Mutating a helical minibinder against a DUF6393 family protein

The starting design was a 65-residue minibinder that laid two helices across the strands and neighbouring loops of its target, a DUF6393 family protein from Gammaproteobacteria.

Target sequence: MRYLVVALIVMGSGFQHVLATDLSAMLDEVHSSRKPVGFEQVDVSDVVARYFPLNTRKAVIVQAFTLSETSKIIEDTPDTLVVRDKRGQAILEPDASSVVMIFTFNKNSTLGQVHAVRLKSQ

Starting binder sequence: MDHLSKETKSRIKRIIVEIILATAKIAQEIYKYLEKNGASPKILKRARKRNKILFRIAQFILDNL

Here is the predicted structure of the unmutated complex.
Amino acid sequence: MRYLVVALIVMGSGFQHVLATDLSAMLDEVHSSRKPVGFEQVDVSDVVARYFPLNTRKAVIVQAFTLSETSKIIEDTPDTLVVRDKRGQAILEPDASSVVMIFTFNKNSTLGQVHAVRLKSQ
Amino acid sequence: MDHLSKETKSRIKRIIVEIILATAKIAQEIYKYLEKNGASPKILKRARKRNKILFRIAQFILDNL
Repeated sequence: MRYLVVALIVMGSGFQHVLATDLSAMLDEVHSSRKPVGFEQVDVSDVVARYFPLNTRKAVIVQAFTLSETSKIIEDTPDTLVVRDKRGQAILEPDASSVVMIFTFNKNSTLGQVHAVRLKSQ
Repeated sequence: MDHLSKETKSRIKRIIVEIILATAKIAQEIYKYLEKNGASPKILKRARKRNKILFRIAQFILDNL
């Protein structure tokens, strides 16, 4: 009984650490730079889809971004989740960028489509 | 604005996001066209400067949605 409780605590801690690490790795990858032309958009949908495969439940995706300090949920409806992740301040930093992620859900609240774009100045 | 339904506010936010993404795509394609067609370094520099201003406006809008 004691070892079961300790195992649950360890698994819970490890699960949250892995989830936060995975999202951070995804955000780092989508913000990876290519030299910009002043207002460049780069389709990064395939990167996001590797971390959130089709049929992922909406609640899982919402929970992941709720933990992110740099992400803001712009829209949350039964069929759509729009999230923006910001790096830097556009007024102050020429290397500022944003990733806009549009998740579209099936009627059963599973992921049907991902459209994600990185917006950058440099 | 405060009297608008939650559904209407959501539709407006989605439209604004789509306009920003389309604007970024158009700006990028115009720059690529200029570069491919041998626009002078001065013309390309002006295009980059204009695009940086558009980026700042887009980021400001996204900050406030």

All structures here were modelled, so every effect on binding is a prediction rather than a measurement.

On the binder's first helix, L21 rested on a hydrophobic patch formed by target V100, V117 and L119, while K13 and V17 lay against target I74. On the second, F55 sat among target F39, A90, A96, L119, K120 and S121, and D63 formed salt bridges with target R84 and K86. Each trial mutated the baseline, meaning the best design so far. Residues belong to the binder unless marked as the target's.

Trial 1 introduced K32->F, and the modelled interface was essentially unchanged. The lysine, on the first helix, had no stable partner, whereas the phenylalanine reached target V37. A27 and R48 also gained contacts with target F39 and P36, respectively. This extra packing brought no predicted advantage, and the starting design remained the baseline.

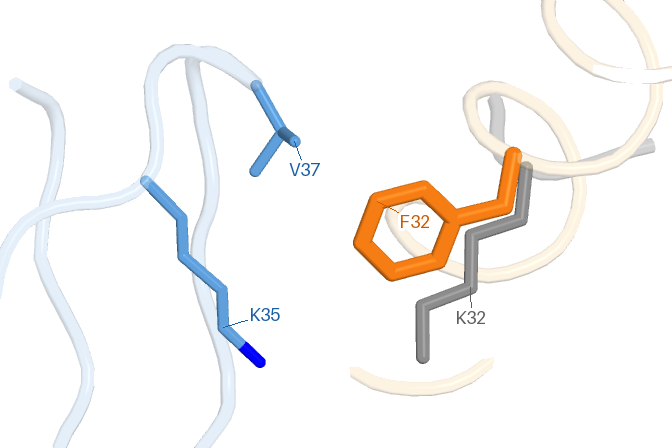
K32->F beside target K35 and V37, with the old side chain in gray, the new one in orange and target residues in blue. Only one of the repeated predictions is pictured each time, with dashes for its possible hydrogen bonds; only those that persist from model to model count as bonds in the text.

In trial 2, E18->V/K52->V was computed to be strongly unfavorable. E18 had only grazed target I102, and K52 had rested on target G38. The variant could not be placed reliably on the target. Valine's branched side chain suits helices poorly, so one in each helix may have weakened the scaffold, although neither mutation was tested alone.

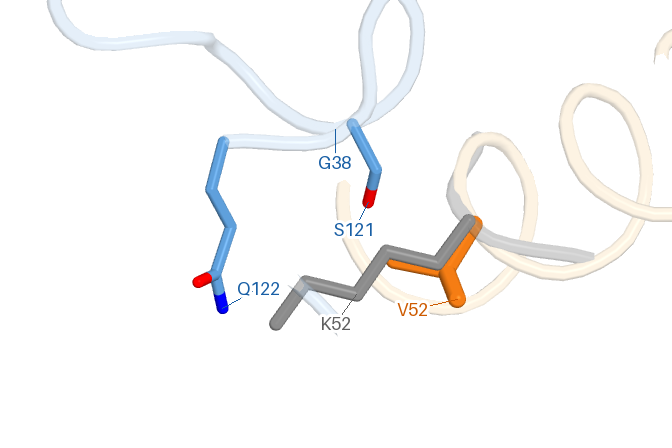
K52->V, overlaid on the earlier pose, near target G38, S121 and Q122.

With Q59->H in trial 3, the modelled interface deteriorated. This second-helix glutamine had hydrogen-bonded to target R84 and S98, and the histidine variant had no dependable binding geometry. A rigid ring probably could not reproduce the reach and angles of the flexible amide.

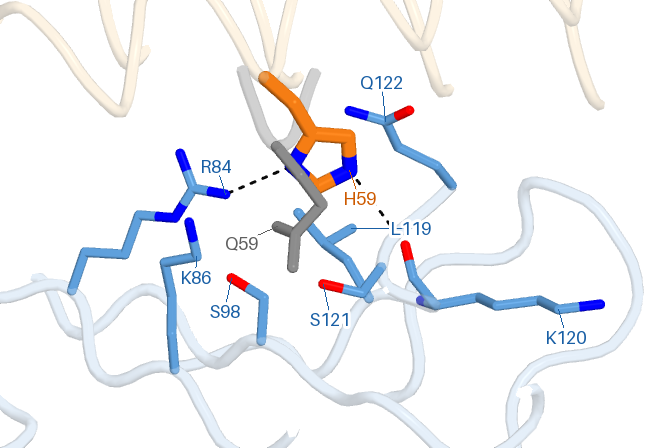
Q59->H with nearby target residues, including R84, K86 and S98.

Trial 4, K13->Y/K25->H, was computed to be unfavorable. These first-helix lysines had lain against target I74 and Q41, respectively, and their replacement left the binder's position uncertain. Lysine can pack through its slender hydrocarbon chain, and a ring may have fitted less well at either site.

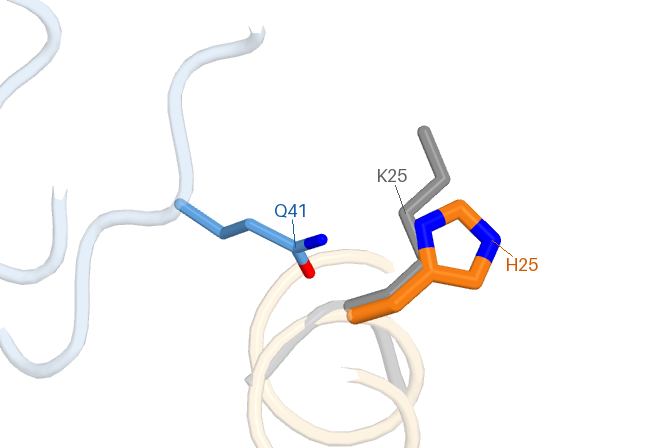
K25->H next to target Q41.

The modelled interface also deteriorated in trial 5, with I20->L. The isoleucine, on the first helix, had made only glancing contact with target F39 and L119, yet the leucine variant did not settle into a convincing complex. Such light contacts did not explain the loss.

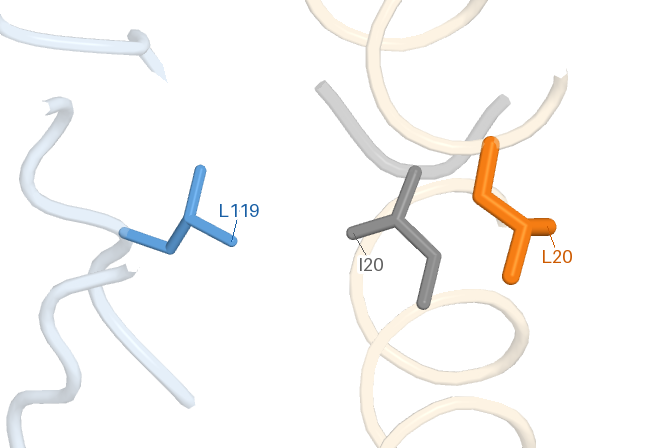
I20->L next to target L119.

Trial 6 combined R48->T/L65->Y and was computed to be roughly neutral. R48 had skimmed target V37 and G38, while T48 met target F39. At the binder's tail, Y65 lost the hold that leucine had on target K72 and I74. The binder shifted, bringing R14 against target E75 and V82 but taking L21 off target V100 and V117. Gains and losses may have cancelled, and the baseline stayed.

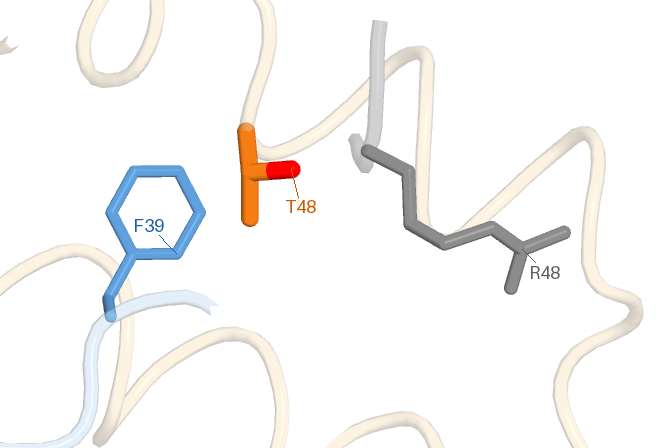
R48->T near target F39, with the old binder overlaid on the new pose.

In trial 7, S10->L/K52->Y made the modelled interface deteriorate. S10 had donated a hydrogen bond to target E75, which a leucine side chain cannot do, and K52 had touched target G38. No trustworthy arrangement emerged, so the lost hydroxyl, the added ring or both could have been responsible.

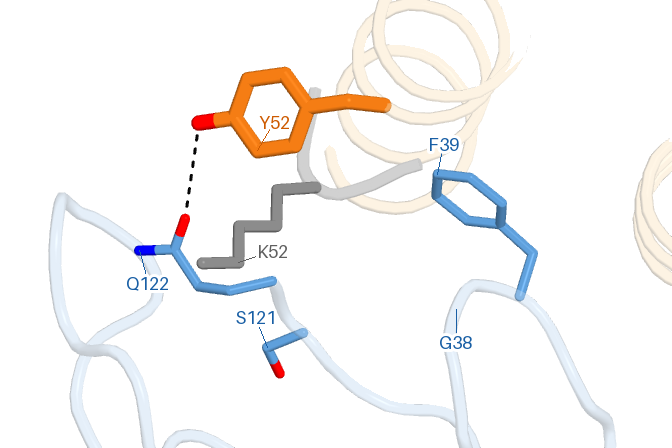
K52->Y near target G38, F39, S121 and Q122.

Trial 8 introduced A58->N, and the modelled interface improved. The alanine, on the second helix, had touched target F39, but the asparagine had no lasting target contact. Elsewhere, K32 met target F39, N51 moved from target G38 to E40, and L62 reached target V100, while A24 and Y31 left target F39 and V37. The benefit therefore seemed indirect, perhaps a resettling against this target loop. The variant became the baseline.

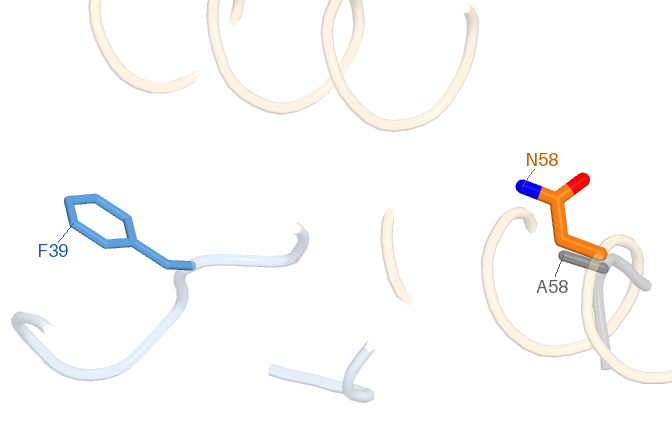
A58->N beside target F39.

V17->K, in trial 9, was computed to be highly unfavorable. In the new baseline, V17 sat against V82 on a target strand, and with lysine no credible complex formed. Burying a charge against this nonpolar surface was probably too costly.

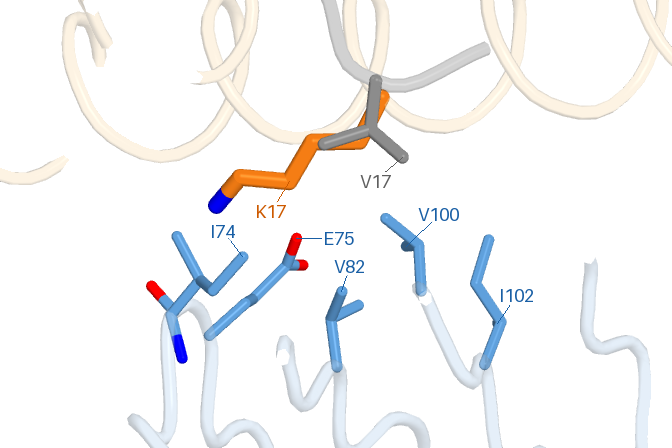
V17->K among target I74, E75, V82, V100 and I102.

Trial 10 tested L21->H/L62->Q, and the modelled interface deteriorated sharply. L21 had covered target V100, V117 and L119, and L62 had lain against target R84 and V100. The variant's placement was unresolved. Both mutations put polar groups over the hydrophobic strand surface, a plausible cause, though their shares could not be separated.

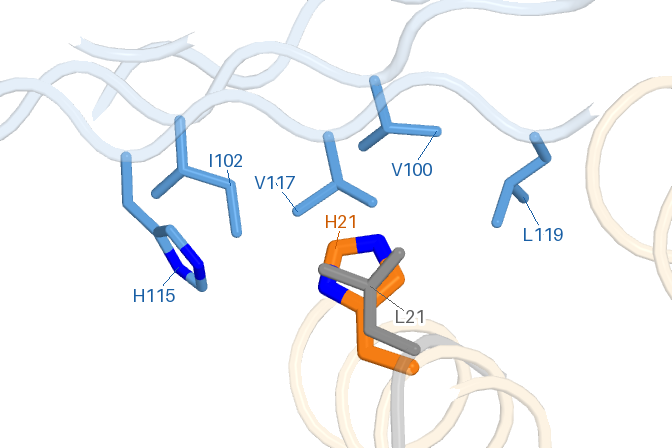
L21->H, overlaid on the earlier pose, with target V100, I102, H115, V117 and L119.

In trial 11, Q28->Y/L65->S was computed to be very unfavorable. Q28 had hydrogen-bonded to the backbone of target Q41, while L65 had packed against target I74 and bonded through its own backbone to target K72. The variant lacked a reliable fit, possibly from losing the glutamine's amide, the leucine's nonpolar bulk or both.

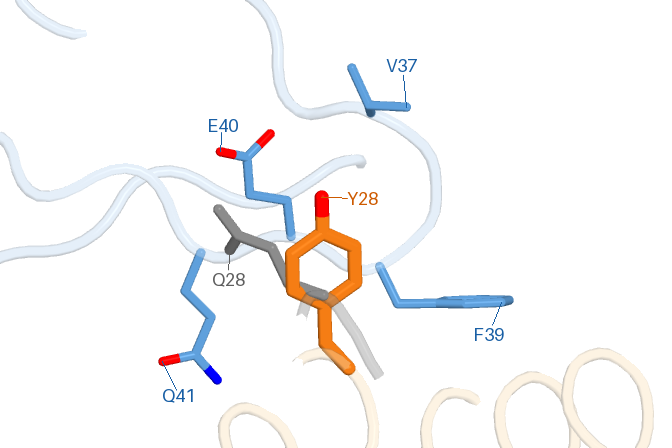
Q28->Y beside target V37, F39, E40 and Q41.

The modelled interface deteriorated with K25->G/F55->Y in trial 12. G25 had a backbone hydrogen bond to target Q41 but lacked the lysine's packing there. Y55 stayed on target L119, K120 and S121, reached target E40 and bonded to the target L119 backbone, but lost the phenylalanine's contacts with target A90 and A96. The hydrogen bonding may not have repaid the lost packing, or glycine may have loosened the first helix.

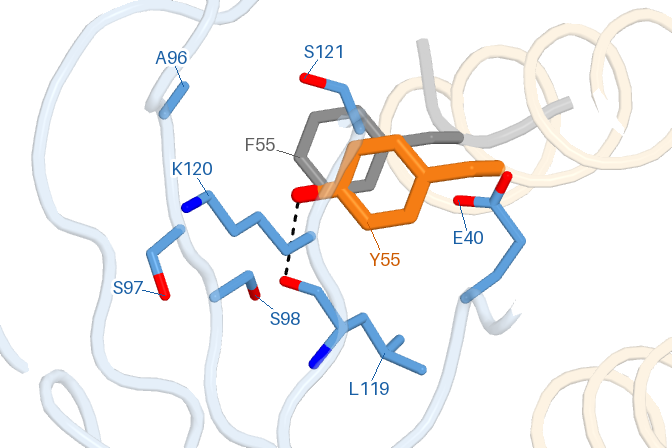
F55->Y with target residues including E40, A96, L119, K120 and S121.

Trial 13, F55->D/L62->Y, was computed to be strongly unfavorable. F55 had filled the site between target A90, A96 and L119, and L62 had rested on target R84 and V100. No well-defined complex remained. A small, charged aspartate probably suited the aromatic site poorly, and the tyrosine may have added crowding.

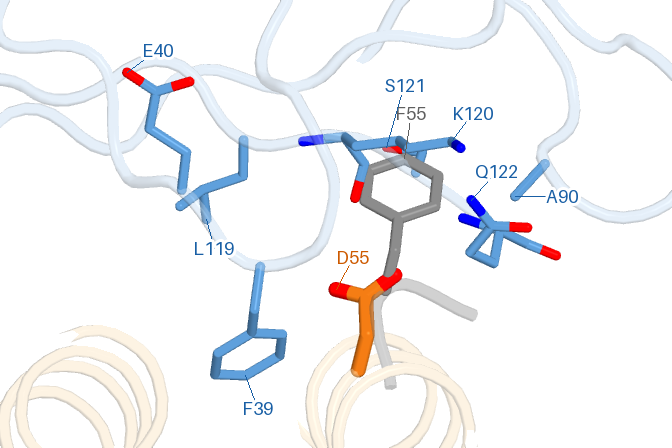
F55->D with target residues including F39, A90, L119 and S121.

With L65->F in trial 14, the modelled interface deteriorated. Phenylalanine kept the contact with target I74 but not the backbone hydrogen bond to target K72, and K32 and L62 came away from target F39 and V100. That bond had also vanished in the neutral trial 6, so its loss may not have been the whole explanation.

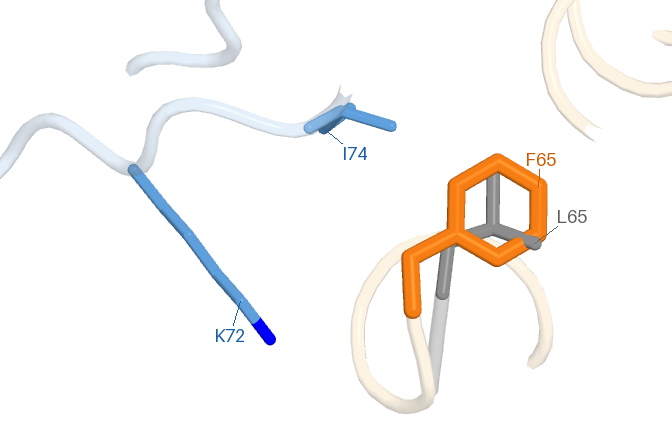
L65->F beside target K72 and I74.

Trial 15 tried V17->F, which was computed to be highly unfavorable. Valine had fitted against target V82, whereas phenylalanine left the binder without a clear seat. Together with the lysine result, this suggested that position 17 needed a side chain that was compact as well as nonpolar.

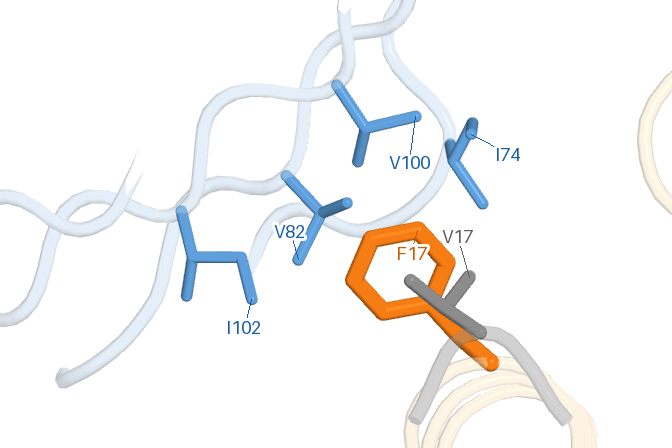
V17->F among target I74, V82, V100 and I102.

In trial 16, K52->R was computed to be favorable. The lysine had brushed target E40, S121 and Q122, and the arginine brushed only the latter two. Q28 gained a hydrogen bond to the backbone of target E40, while L62 left target V100. Unlike the earlier valine and tyrosine, arginine preserved a long, positive side chain, but its own contacts did not explain the gain. It joined N58 in the baseline.

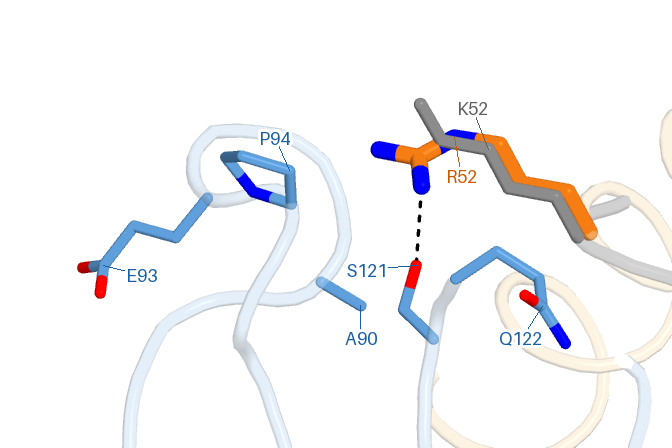
K52->R near target A90, E93, P94, S121 and Q122.

Trial 17 paired K32->F/N64->Q, and the modelled interface improved. Where K32 had touched target F39, the ring covered both target G38 and F39, although K25 lost a backbone hydrogen bond to target Q41. Position 64 had no persistent target contact before or after. Since K32->F alone had been neutral in trial 1, either the ring suited the altered baseline better or glutamine helped, perhaps by stabilizing the second helix. Both mutations were carried forward.

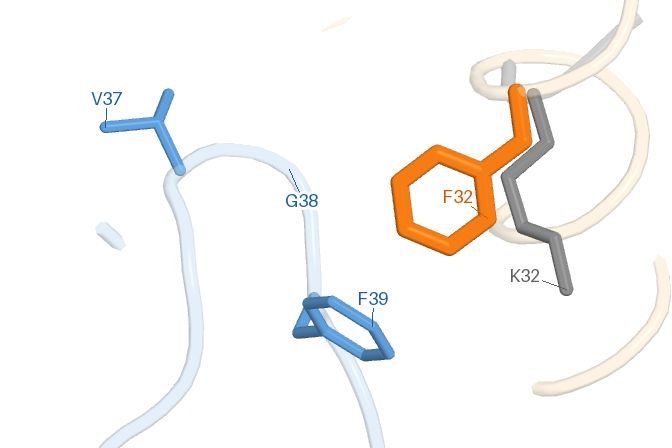
K32->F beside target V37, G38 and F39.

S10->T/R56->I, in trial 18, was computed to be favorable. S10 by then only skirted target E75 and T77, whereas threonine packed against that glutamate. I56 kept the arginine's contact with target A90 and added target I91, and R52 gained a hydrogen bond to the target A90 backbone. Isoleucine plausibly matched this nonpolar stretch of loop, but neither mutation was isolated. Both entered the baseline.

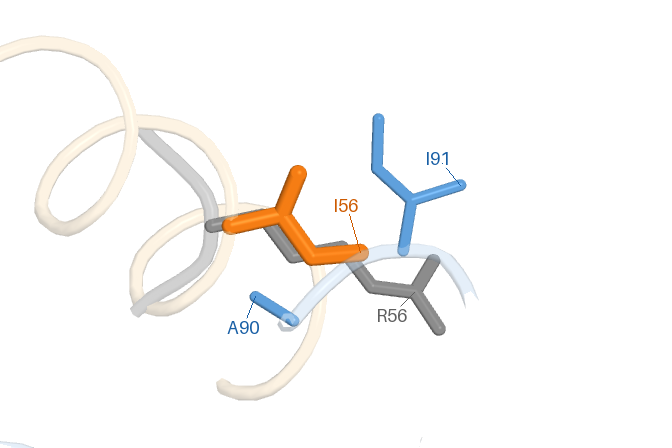
R56->I beside target A90 and I91.

Trial 19 introduced A24->Y, and the modelled interface deteriorated severely. The first-helix alanine had lightly touched target E40, Q41 and L119. Tyrosine pressed against the latter two, but Q28 lost its packing against target F39 and its bond to the target E40 backbone, and F32 left target G38. The large ring probably wedged the helix away from that loop, and it was not kept.

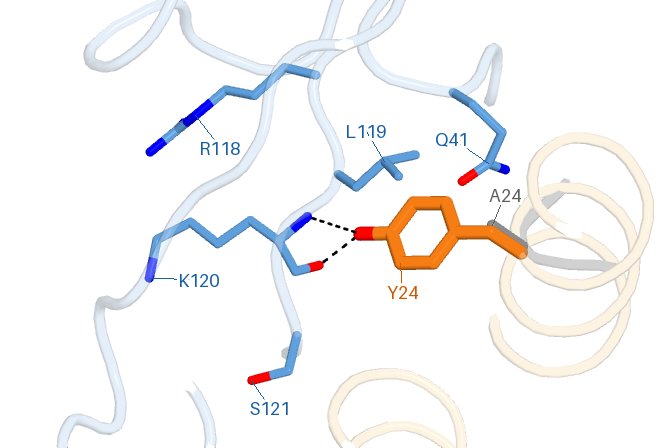
A24->Y with target Q41, R118, L119, K120 and S121.

The best design overall came from trial 18 and carried S10->T/K32->F/K52->R/R56->I/A58->N/N64->Q. It was computed to be far more favorable than the start, with a confidently predicted interface.

Final binder sequence: MDHLSKETKTRIKRIIVEIILATAKIAQEIYFYLEKNGASPKILKRARKRNRILFIINQFILDQL

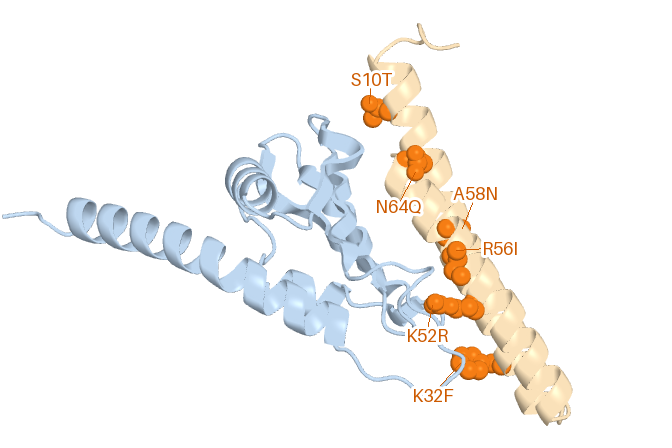
The final complex, with the target in pale blue, the binder in pale orange and side chains that differ from the start as orange spheres.

Taken together, the predictions favored a closely fitted nonpolar core: a compact V17 near target I74 and V82, L21 over target V100, V117 and L119, an aromatic F55 between target A90, A96 and L119, and L62 along target R84. Around it they favored keeping specific polar partners, with Q28 bonding to the backbone of target E40 and Q41, Q59 to target S98, and the backbone of L65 to target K72. Salt bridges from R14 to target E75 and from D63 to target R84 and K86 completed the model, though neither position was mutated.

Among the changes, N58 and R52 were each favored on their own. The evidence for T10 at target E75, an aromatic F32 over target G38 and F39, and a nonpolar I56 at target A90 and I91 came from paired mutations. The predictions argued against charge or bulk at position 17, a large ring at 24, leucine at 20, histidine at 59 and phenylalanine at 65. With less certainty about which mutation was responsible, they also disfavored polar replacements at 21, 55 and 62.